# Side-chain swaps in a minibinder for a bacterial SDR oxidoreductase

The target is a bacterial SDR family NAD(P)-dependent oxidoreductase.

Target sequence: MNTSSTMNKPLAGKKALVTGGARGIGAAIVKRLAEDGASVAFTYVSAQSKAEELVQEVKSAGGHALAIRADSADAGAVKGAVEEAIQAFGGIDILVNNAGIAGLKPYDQYTLEEFRSNGGG

Starting binder sequence: SLSPEERSERLAARLIDRIRRAKAEHPEIDLLVVLVFPRFDSEAERERAAREMRARYGPGVLVPSPPQ

The two are predicted to dock like this:
């Protein structure tokens, strides 16, 4: 019964990407977004085992997570991760930049045009 | 005392609450961009960064305060 989905799953239908999601606050964000009903892709650099454990933890709780290996310091890798998440989810509604990027520049290289053209605009 | 996991969970809960409110109050925003920085030198610097990002990406930018 879906009678309380808005109150229990306030982000149902939303699609999120979290950079640096395999550990620390990033992992907590991934779990919480998924608990609220979002489909969540997250990037990691070297902690593949922790990333896989997180995906399984989210799936066991009834959520949806996708781990993508991408170094946040590499603009090409981050662009690839965005494209992979869009392919998997059909779009991205929430982008959480957690990976400790210098300044605010990684999103300049991915431009909102790429997000808007894939999300329909 | 809070463990690192408990601290991370509390910070994440605050962030998610902000995301939920933003999505509910501004359904016209296509993409919500959230910047999670460990520190800014001052609140003025955080506010400046948020203004710059909103000018570039629209009102759908959140720059939450870092923990102490």
């Amino acid at each position: 019964m879906n009678t309380s989905s808005t109150m229990n799953k306030p982000l149902a239908g939303k699609k999120a990407l979290v950079t640096g999601g395999a550990r620390g606050i990033g992992a907590a964000i991934v779990k919480r977004l998924a608990e609220d009903g979002a489909s969540v892709a997250f990037t990691y650099v070297s902690a593949q085992s922790k990333a896989e454990e997180l995906v399984q933890e989210v799936k066991s709780a009834g959520g949806h997570a996708l781990a993508i290996r991408a170094d946040s310091a590499d603009a090409g890798a981050v662009k690839g991760a965005v494209e992979e998440a869009i392919q998997a989810f059909g779009g991205i509604d929430i982008l959480v930049n957690n990976a400790g990027i210098a300044g605010l520049k990684p999103y300049d290289q991915y431009t909102l045009e790429e997000f808007r053209s894939n999300g329909g605009g | 005392s809070l463990s690192p996991e408990e601290r991370s969970e509390r910070l994440a809960a605050r962030l998610i609450d902000r995301i939920r409110r933003a999505k509910a109050e501004h359904p016209e925003i296509d993409l919500l961009v959230v910047l999670v920085f460990p520190r800014f030198d001052s609140e003025a610097e955080r506010e400046r960064a948020a203004r710059e990002m909103r000018a570039r990406y629209g009102p759908g930018v959140l720059v939450p305060s870092p923990p102490q």

All structures here are models, so every effect on binding is a prediction rather than a measurement.

## L11→F

What happens when L11, in the binder's first helix, becomes phenylalanine?

Predicted binding is improved, and this mutant becomes the parent sequence. Both side chains rest on target I25, and the larger ring may cover that hydrophobic residue better. Elsewhere, binder I19 loses contact with target L11, and binder L35 with target N97.

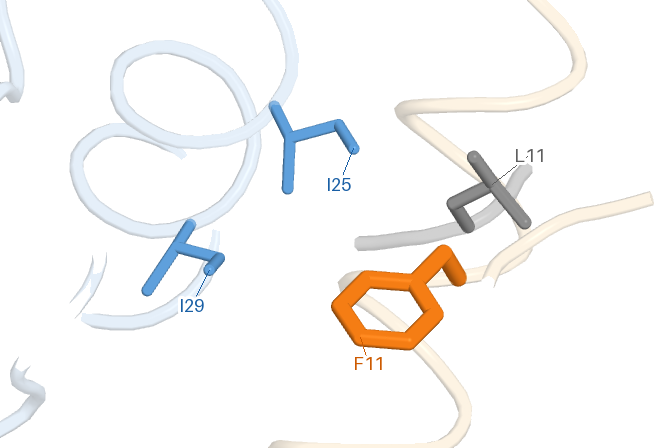
Binder L11→F beside target I25 and I29, with the old side chain gray, the new one orange and target residues blue. In every panel, a dashed line is a polar contact in that particular model; the text goes by what most predictions agree on, which may be fewer bonds.

## S8→A and L32→A

How does the binder fare with alanines at S8 in its first helix and L32 in its first strand?

It ranks far worse, and both swaps are dropped. In the parent sequence, S8 touches target I25, while L32 forms backbone hydrogen bonds with target D93 and L95. The mutant has no reliable modeled placement. Alanine can make the same backbone bonds, so leucine's side chain may help support the strand, though this pair cannot separate the swaps.

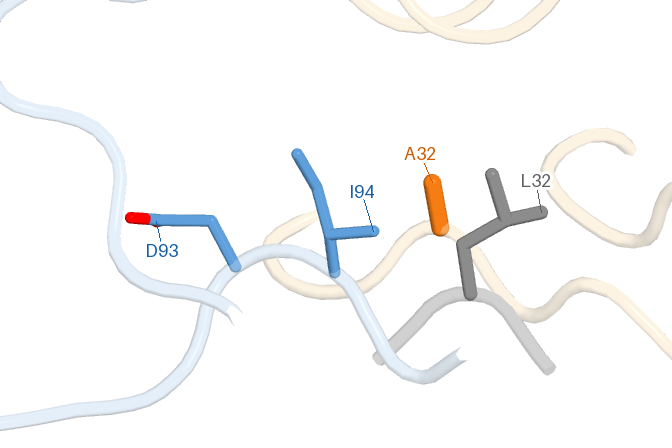
Binder L32→A near target D93 and I94.

## D30→K

What does reversing the charge of binder loop residue D30 do?

Predicted binding is essentially unchanged, so D30 stays. Aspartate and lysine both merely graze target I92 and D93, which may be why charge matters little. A backbone hydrogen bond appears between binder Y57 and target R116 without evident benefit.

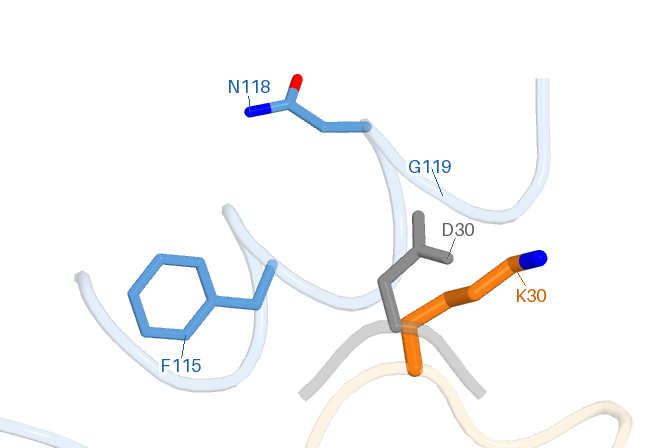
Binder D30→K with target F115, N118 and G119.

## I16→L, K23→H and V33→L

What follows from swapping I16 and K23 in the binder's first helix along with V33 in its first strand?

The mutant ranks better, and all three swaps enter the parent sequence. Binder L16 keeps isoleucine's contacts with target R32 and L33. Where K23 touched target D93 and bonded to its backbone, H23 lies against target K14 and hydrogen-bonds to it. Binder position 33 moves from target L112 to L95, a hydrophobic strand residue suited to leucine.

The whole binder also shifts: its S8 bonds to the backbone of target I25, and its I19 trades target I94 for L11. No single swap can be credited.

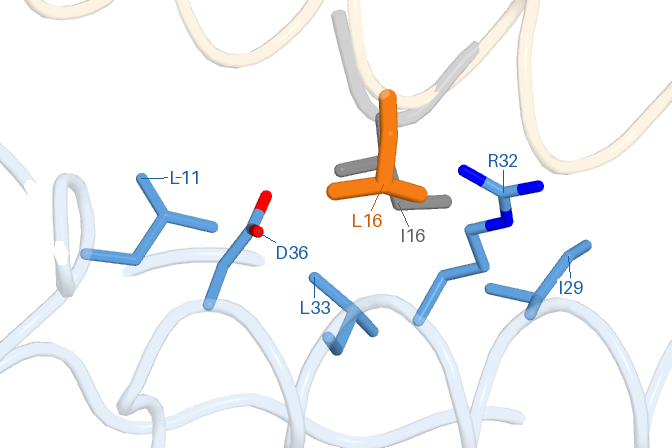
Binder I16→L near target L11, I29, R32, L33 and D36, with the old binder laid onto the new pose.

## L15→F

What is the effect of phenylalanine at L15, in the binder's first helix?

Predicted binding is sharply reduced, and leucine is retained. L15 sits against target I29, whereas the mutant finds no dependable pose. The rigid ring is probably too bulky for this spot between the helices.

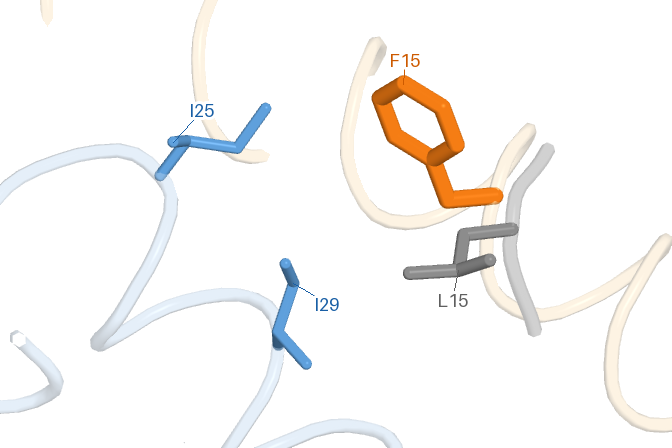
Binder L15→F beside target I25 and I29.

## L31→G and E52→F

How does glycine at binder loop position 31 work with phenylalanine at position 52 in the second helix?

This mutant ranks much worse and is discarded. L31 lies against target I92, D93 and I94, while E52 has no lasting target contact. After the swaps, the complex cannot be modeled with confidence. Glycine removes a hydrophobic side chain and loosens the loop, a plausible cause, but E52→F may contribute.

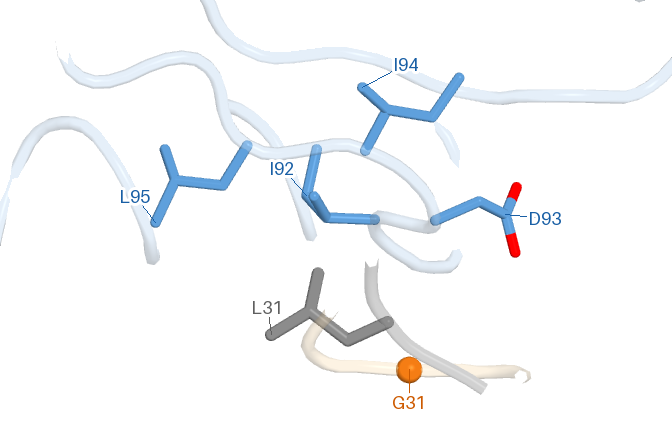
Binder L31→G near target I92, D93, I94 and L95, with the mutant laid onto the earlier pose.

## L31→M

And if binder L31 becomes methionine?

Predicted binding is about the same, and the parent sequence keeps leucine. Methionine still touches target D93 and exchanges I92 and I94 for F115. Another sizable hydrophobic side chain apparently serves equally well.

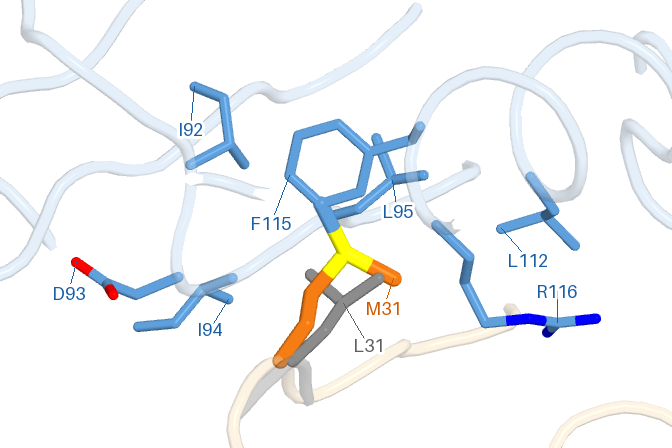
Binder L31→M among target I92, I94, L112 and F115, with the old binder laid onto the new pose.

## F11→V, L16→F and V34→L

What comes of a smaller residue at binder position 11 and larger ones at 16 and 34?

Predicted binding is greatly reduced, and none is kept. In the parent sequence, F11 covers target I25 and I29, and L16 meets target R32 and L33. Strand residue V34 touches target V96 and makes backbone bonds with L95 and N97. The mutant has no trustworthy pose. Lost coverage at 11 or crowding at 34 could be responsible, but no swap is isolated.

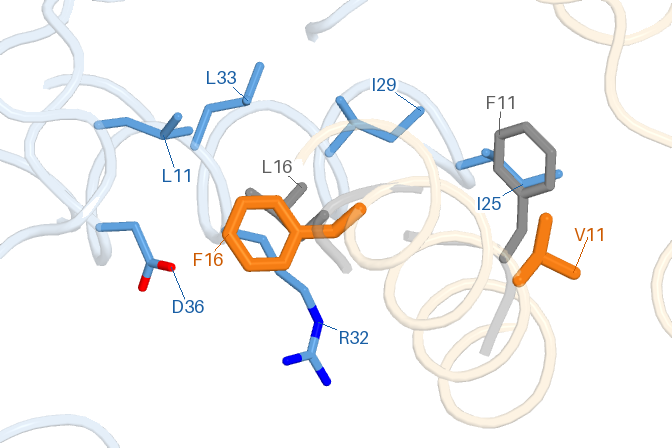
Binder L16→F and F11→V with target I25, I29, R32 and L33.

## R20→D, L32→N and P67→V

How do these swaps in the binder's first helix, first strand and tail compare with the parent sequence?

They rank far worse and are left behind. Binder R20 touches target P10 and forms a salt bridge with D36, binder L32 pairs with the target strand, and binder P67 touches target I25. No convincing complex emerges for the mutant. Aspartate could repel target D36, and asparagine could weaken hydrophobic support for the strand, though their shares are unknown.

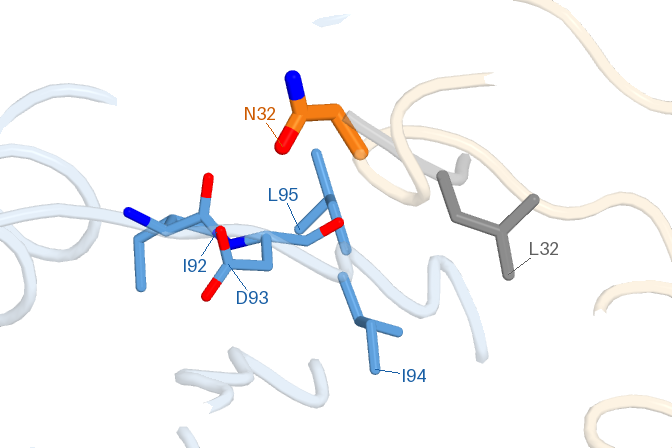
Binder L32→N near target I92, D93, I94 and L95, with the mutant laid onto the earlier pose.

## S8→F

What does phenylalanine do in place of binder S8?

It leaves predicted binding essentially unchanged, so serine remains. The ring touches target G24 and I25 but gives up serine's hydrogen bond to the I25 backbone. Binder I19 and H23 gain target I94, binder Y57 bonds to the backbone of target L104, and H23 loses its bond to target K14. These gains and losses may cancel.

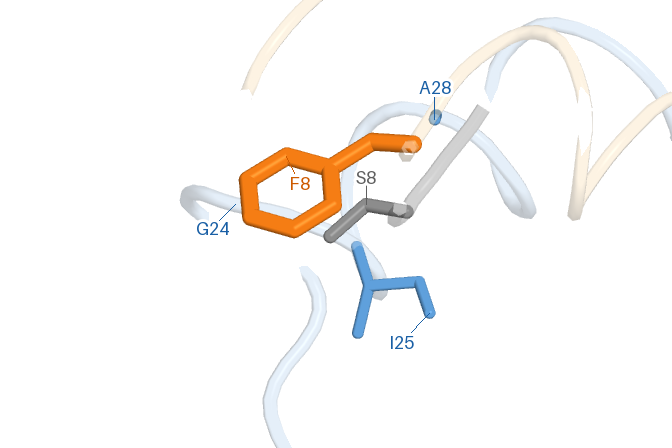
Binder S8→F beside target G24, I25 and A28.

## A49→M

What happens when A49, in the binder's second helix, becomes methionine?

The mutant ranks far worse, and alanine stays. Neither residue makes steady contact with the target, so the contacts do not explain the result. The longer side chain might disturb the binder's own packing.

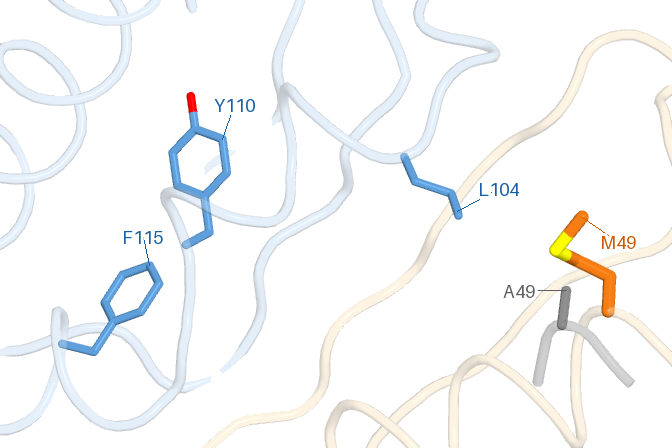
Binder A49→M with target L104, Y110 and F115.

## H23→L and P64→V

How does the binder respond to leucine at 23 in its first helix and valine at 64 in its second strand?

Predicted binding is improved, and this becomes the parent sequence. H23 hydrogen-bonded to target K14, while L23 only brushes target L11, K14 and I94. Position 64 has no steady target contact before or after. Binder P66 replaces P67 against target I25, binder S8 loses its hydrogen bond, and binder I19 leaves target L11.

These contacts do not account for the gain. Either swap might stabilize the binder, since leucine favors helices and valine favors strands.

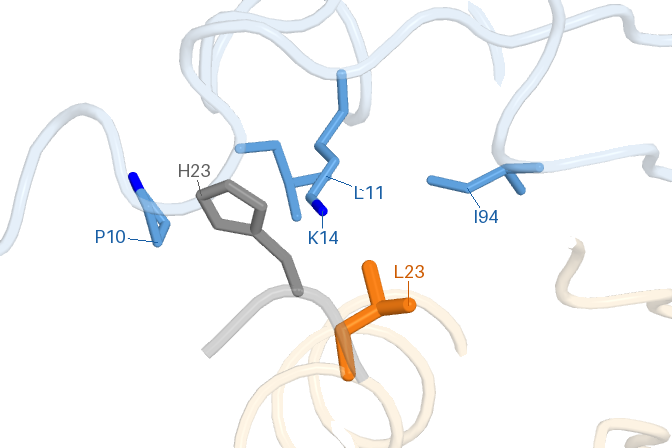
Binder H23→L near target P10, L11, K14 and I94.

## S8→A and D30→E

What results from alanine at binder position 8 and glutamate at 30?

The mutant ranks about level with the parent sequence and is not adopted. Alanine touches target I25 as serine does. Glutamate, like aspartate, skims target I92 and D93, and it also brushes G120. Tolerance of S8→A here points to L32→A as the likelier cause of the earlier loss, although the parent sequence has since changed.

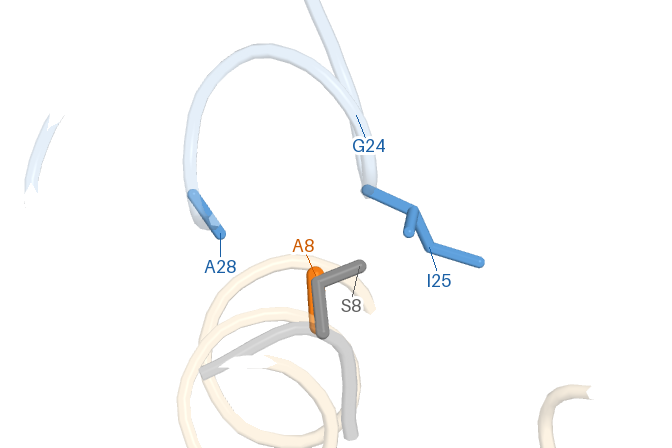
Binder S8→A beside target G24, I25 and A28.

## L16→I, V34→P and P38→A

What if binder position 16 returns to isoleucine, strand residue V34 becomes proline and loop residue P38 becomes alanine?

Predicted binding is reduced, so the swaps are dropped. I16 keeps target R32 and L33, and neither residue at 38 holds a target contact. P34 touches target I94 and V96 and still bonds to N97, but the backbone bond to L95 disappears. Proline has no amide hydrogen to donate, making it the leading suspect. Binder I19 and L32 gain target I94, while binder R20 loses its salt bridge.

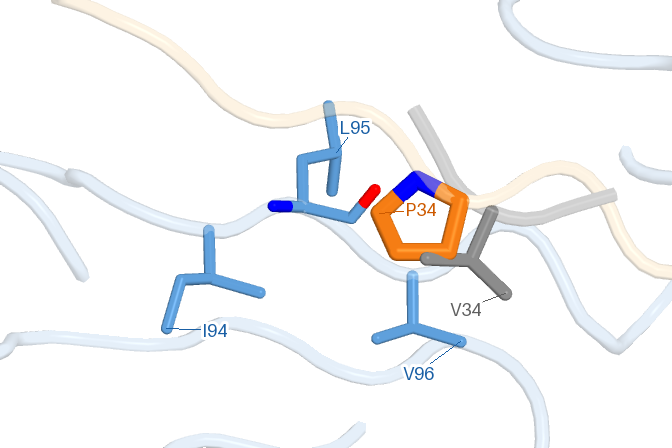
Binder V34→P against target I94, L95 and V96.

## S8→I and F37→N

How does isoleucine at binder position 8 combine with asparagine at 37, in the first strand?

The pair ranks worse and is not kept. I8 adds target G24 to serine's contact with I25. N37 gains a backbone bond with target N97 but loses phenylalanine's packing against I101. Binder A12 also loses target I29, and binder P66 loses I25. Since position 8 tolerates both alanine and phenylalanine, removing the ring at 37 is the more likely cause.

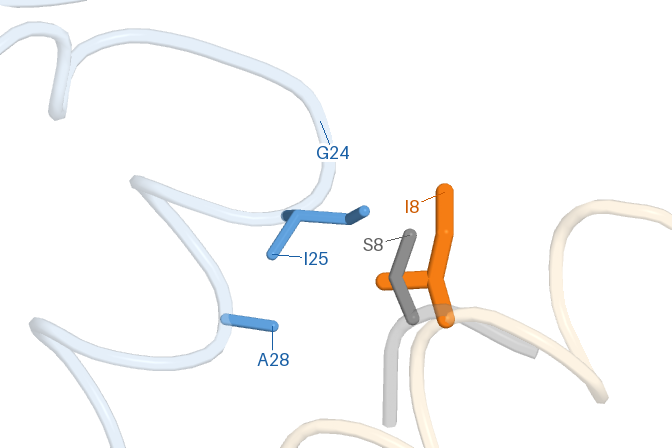
Binder S8→I beside target G24, I25 and A28.

## V36→Q

What does glutamine do at V36, in the binder's first strand?

Predicted binding is strongly reduced, and valine remains. Both residues touch target N98 and make a backbone bond with N97, and glutamine adds one with N98. Binder S8 also regains its bond to target I25. However, binder L31 leaves target D93 and I94, joining binder D30 against target L112, and binder P66 loses I25. The long polar side chain may unsettle the strand's fit despite the added bonds.

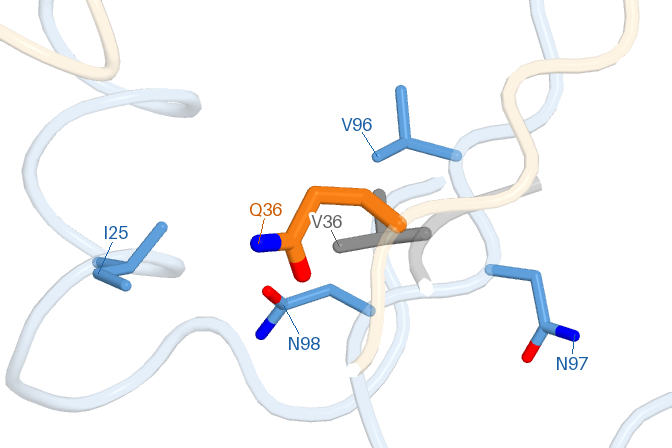
Binder V36→Q with target I25, V96, N97 and N98.

## L16→F and D30→N

What follows from phenylalanine at binder position 16 and asparagine at 30?

Predicted binding is effectively unchanged, and the parent sequence stands. Leucine touches target R32 and L33, whereas the ring spreads across P10, L11, R32 and D36. N30 moves from the fringe of target I92 and D93 onto R116. Binder I19 gains target I94 and binder L31 gains L112, but the salt bridge from binder R20 is lost, perhaps offsetting the packing. L16→F alone therefore seems unlikely to explain the earlier triple mutant's decline.

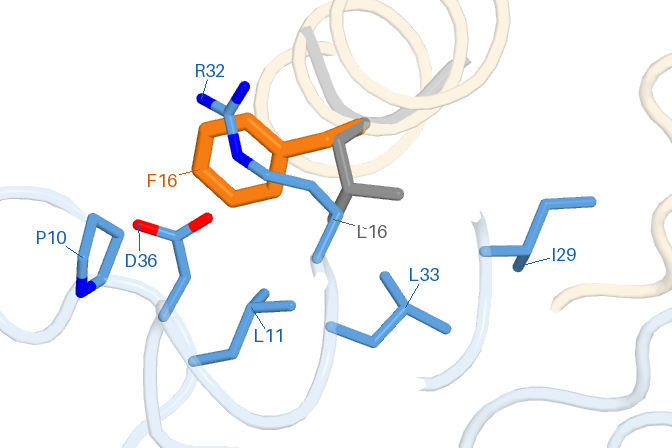
Binder L16→F among target P10, L11, R32, L33 and D36.

## Y57→F

What happens when Y57, in the binder's second helix, loses its hydroxyl?

The mutant ranks about the same, so tyrosine stays. Y57 rests on target L112 and shares a backbone hydrogen bond with R116, while F57 rests on target L104 and Q109. Either ring seems able to find a suitable surface.

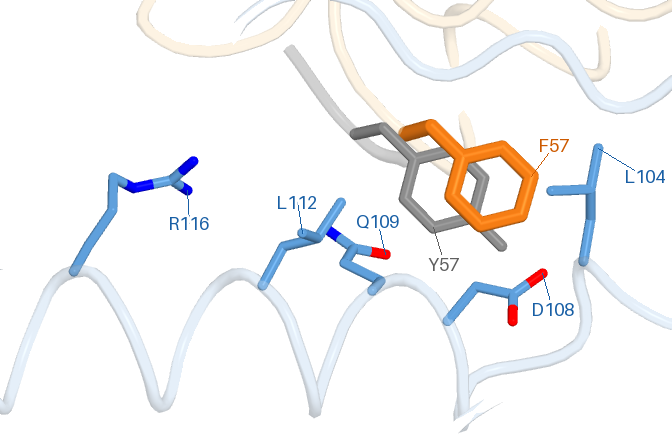
Binder Y57→F near target L104, Q109, L112 and R116.

## The final design

The best design carries L11→F, I16→L, K23→L (by way of histidine), V33→L and P64→V. It ranks far better than the start, and its interface is predicted with confidence.

Final sequence: SLSPEERSERFAARLLDRIRRALAEHPEIDLLLVLVFPRFDSEAERERAAREMRARYGPGVLVVSPPQ

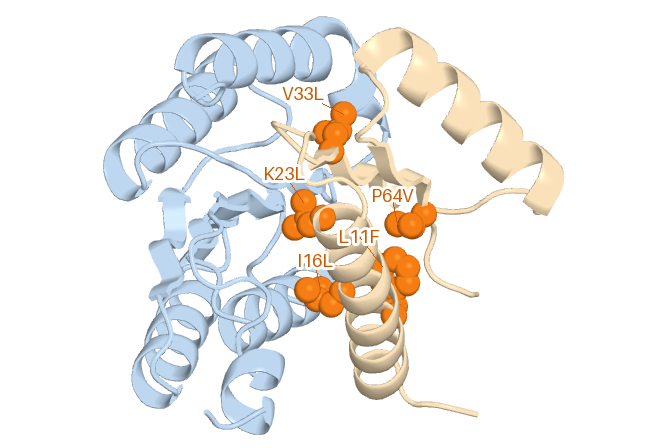
The final complex, with the target pale blue, the binder pale orange and side chains that differ from the start as orange spheres.

## What this target wants from a binder

The predictions favor a hydrophobic helix face against target I25, A28, I29, R32 and L33. On the binder, that means phenylalanine at 11, alanine at 12, leucine rather than a ring at 15, and a sizable hydrophobic residue at 16. Binder R20 complements target D36, although it lies near the like-charged R32 and one mutant loses the bridge without a net penalty.

They also favor a binder strand whose L32, V34 and V36 pair through the backbone with target D93, L95 and N97. Hydrophobic side chains accompany it: leucine or methionine at binder 31, L33 against target L95, and F37 against target I101. Either tyrosine or phenylalanine suits binder 57, and positions 8 and 30 appear permissive. Binder L23 and V64 are favored as a pair despite little target contact.

The clearest swaps to avoid are L15→F, V36→Q and A49→M, each sharply disfavored alone. Combined mutants also argue, less directly, against aspartate at binder 20, glycine at 31, alanine or asparagine at 32, proline at 34 and asparagine at 37.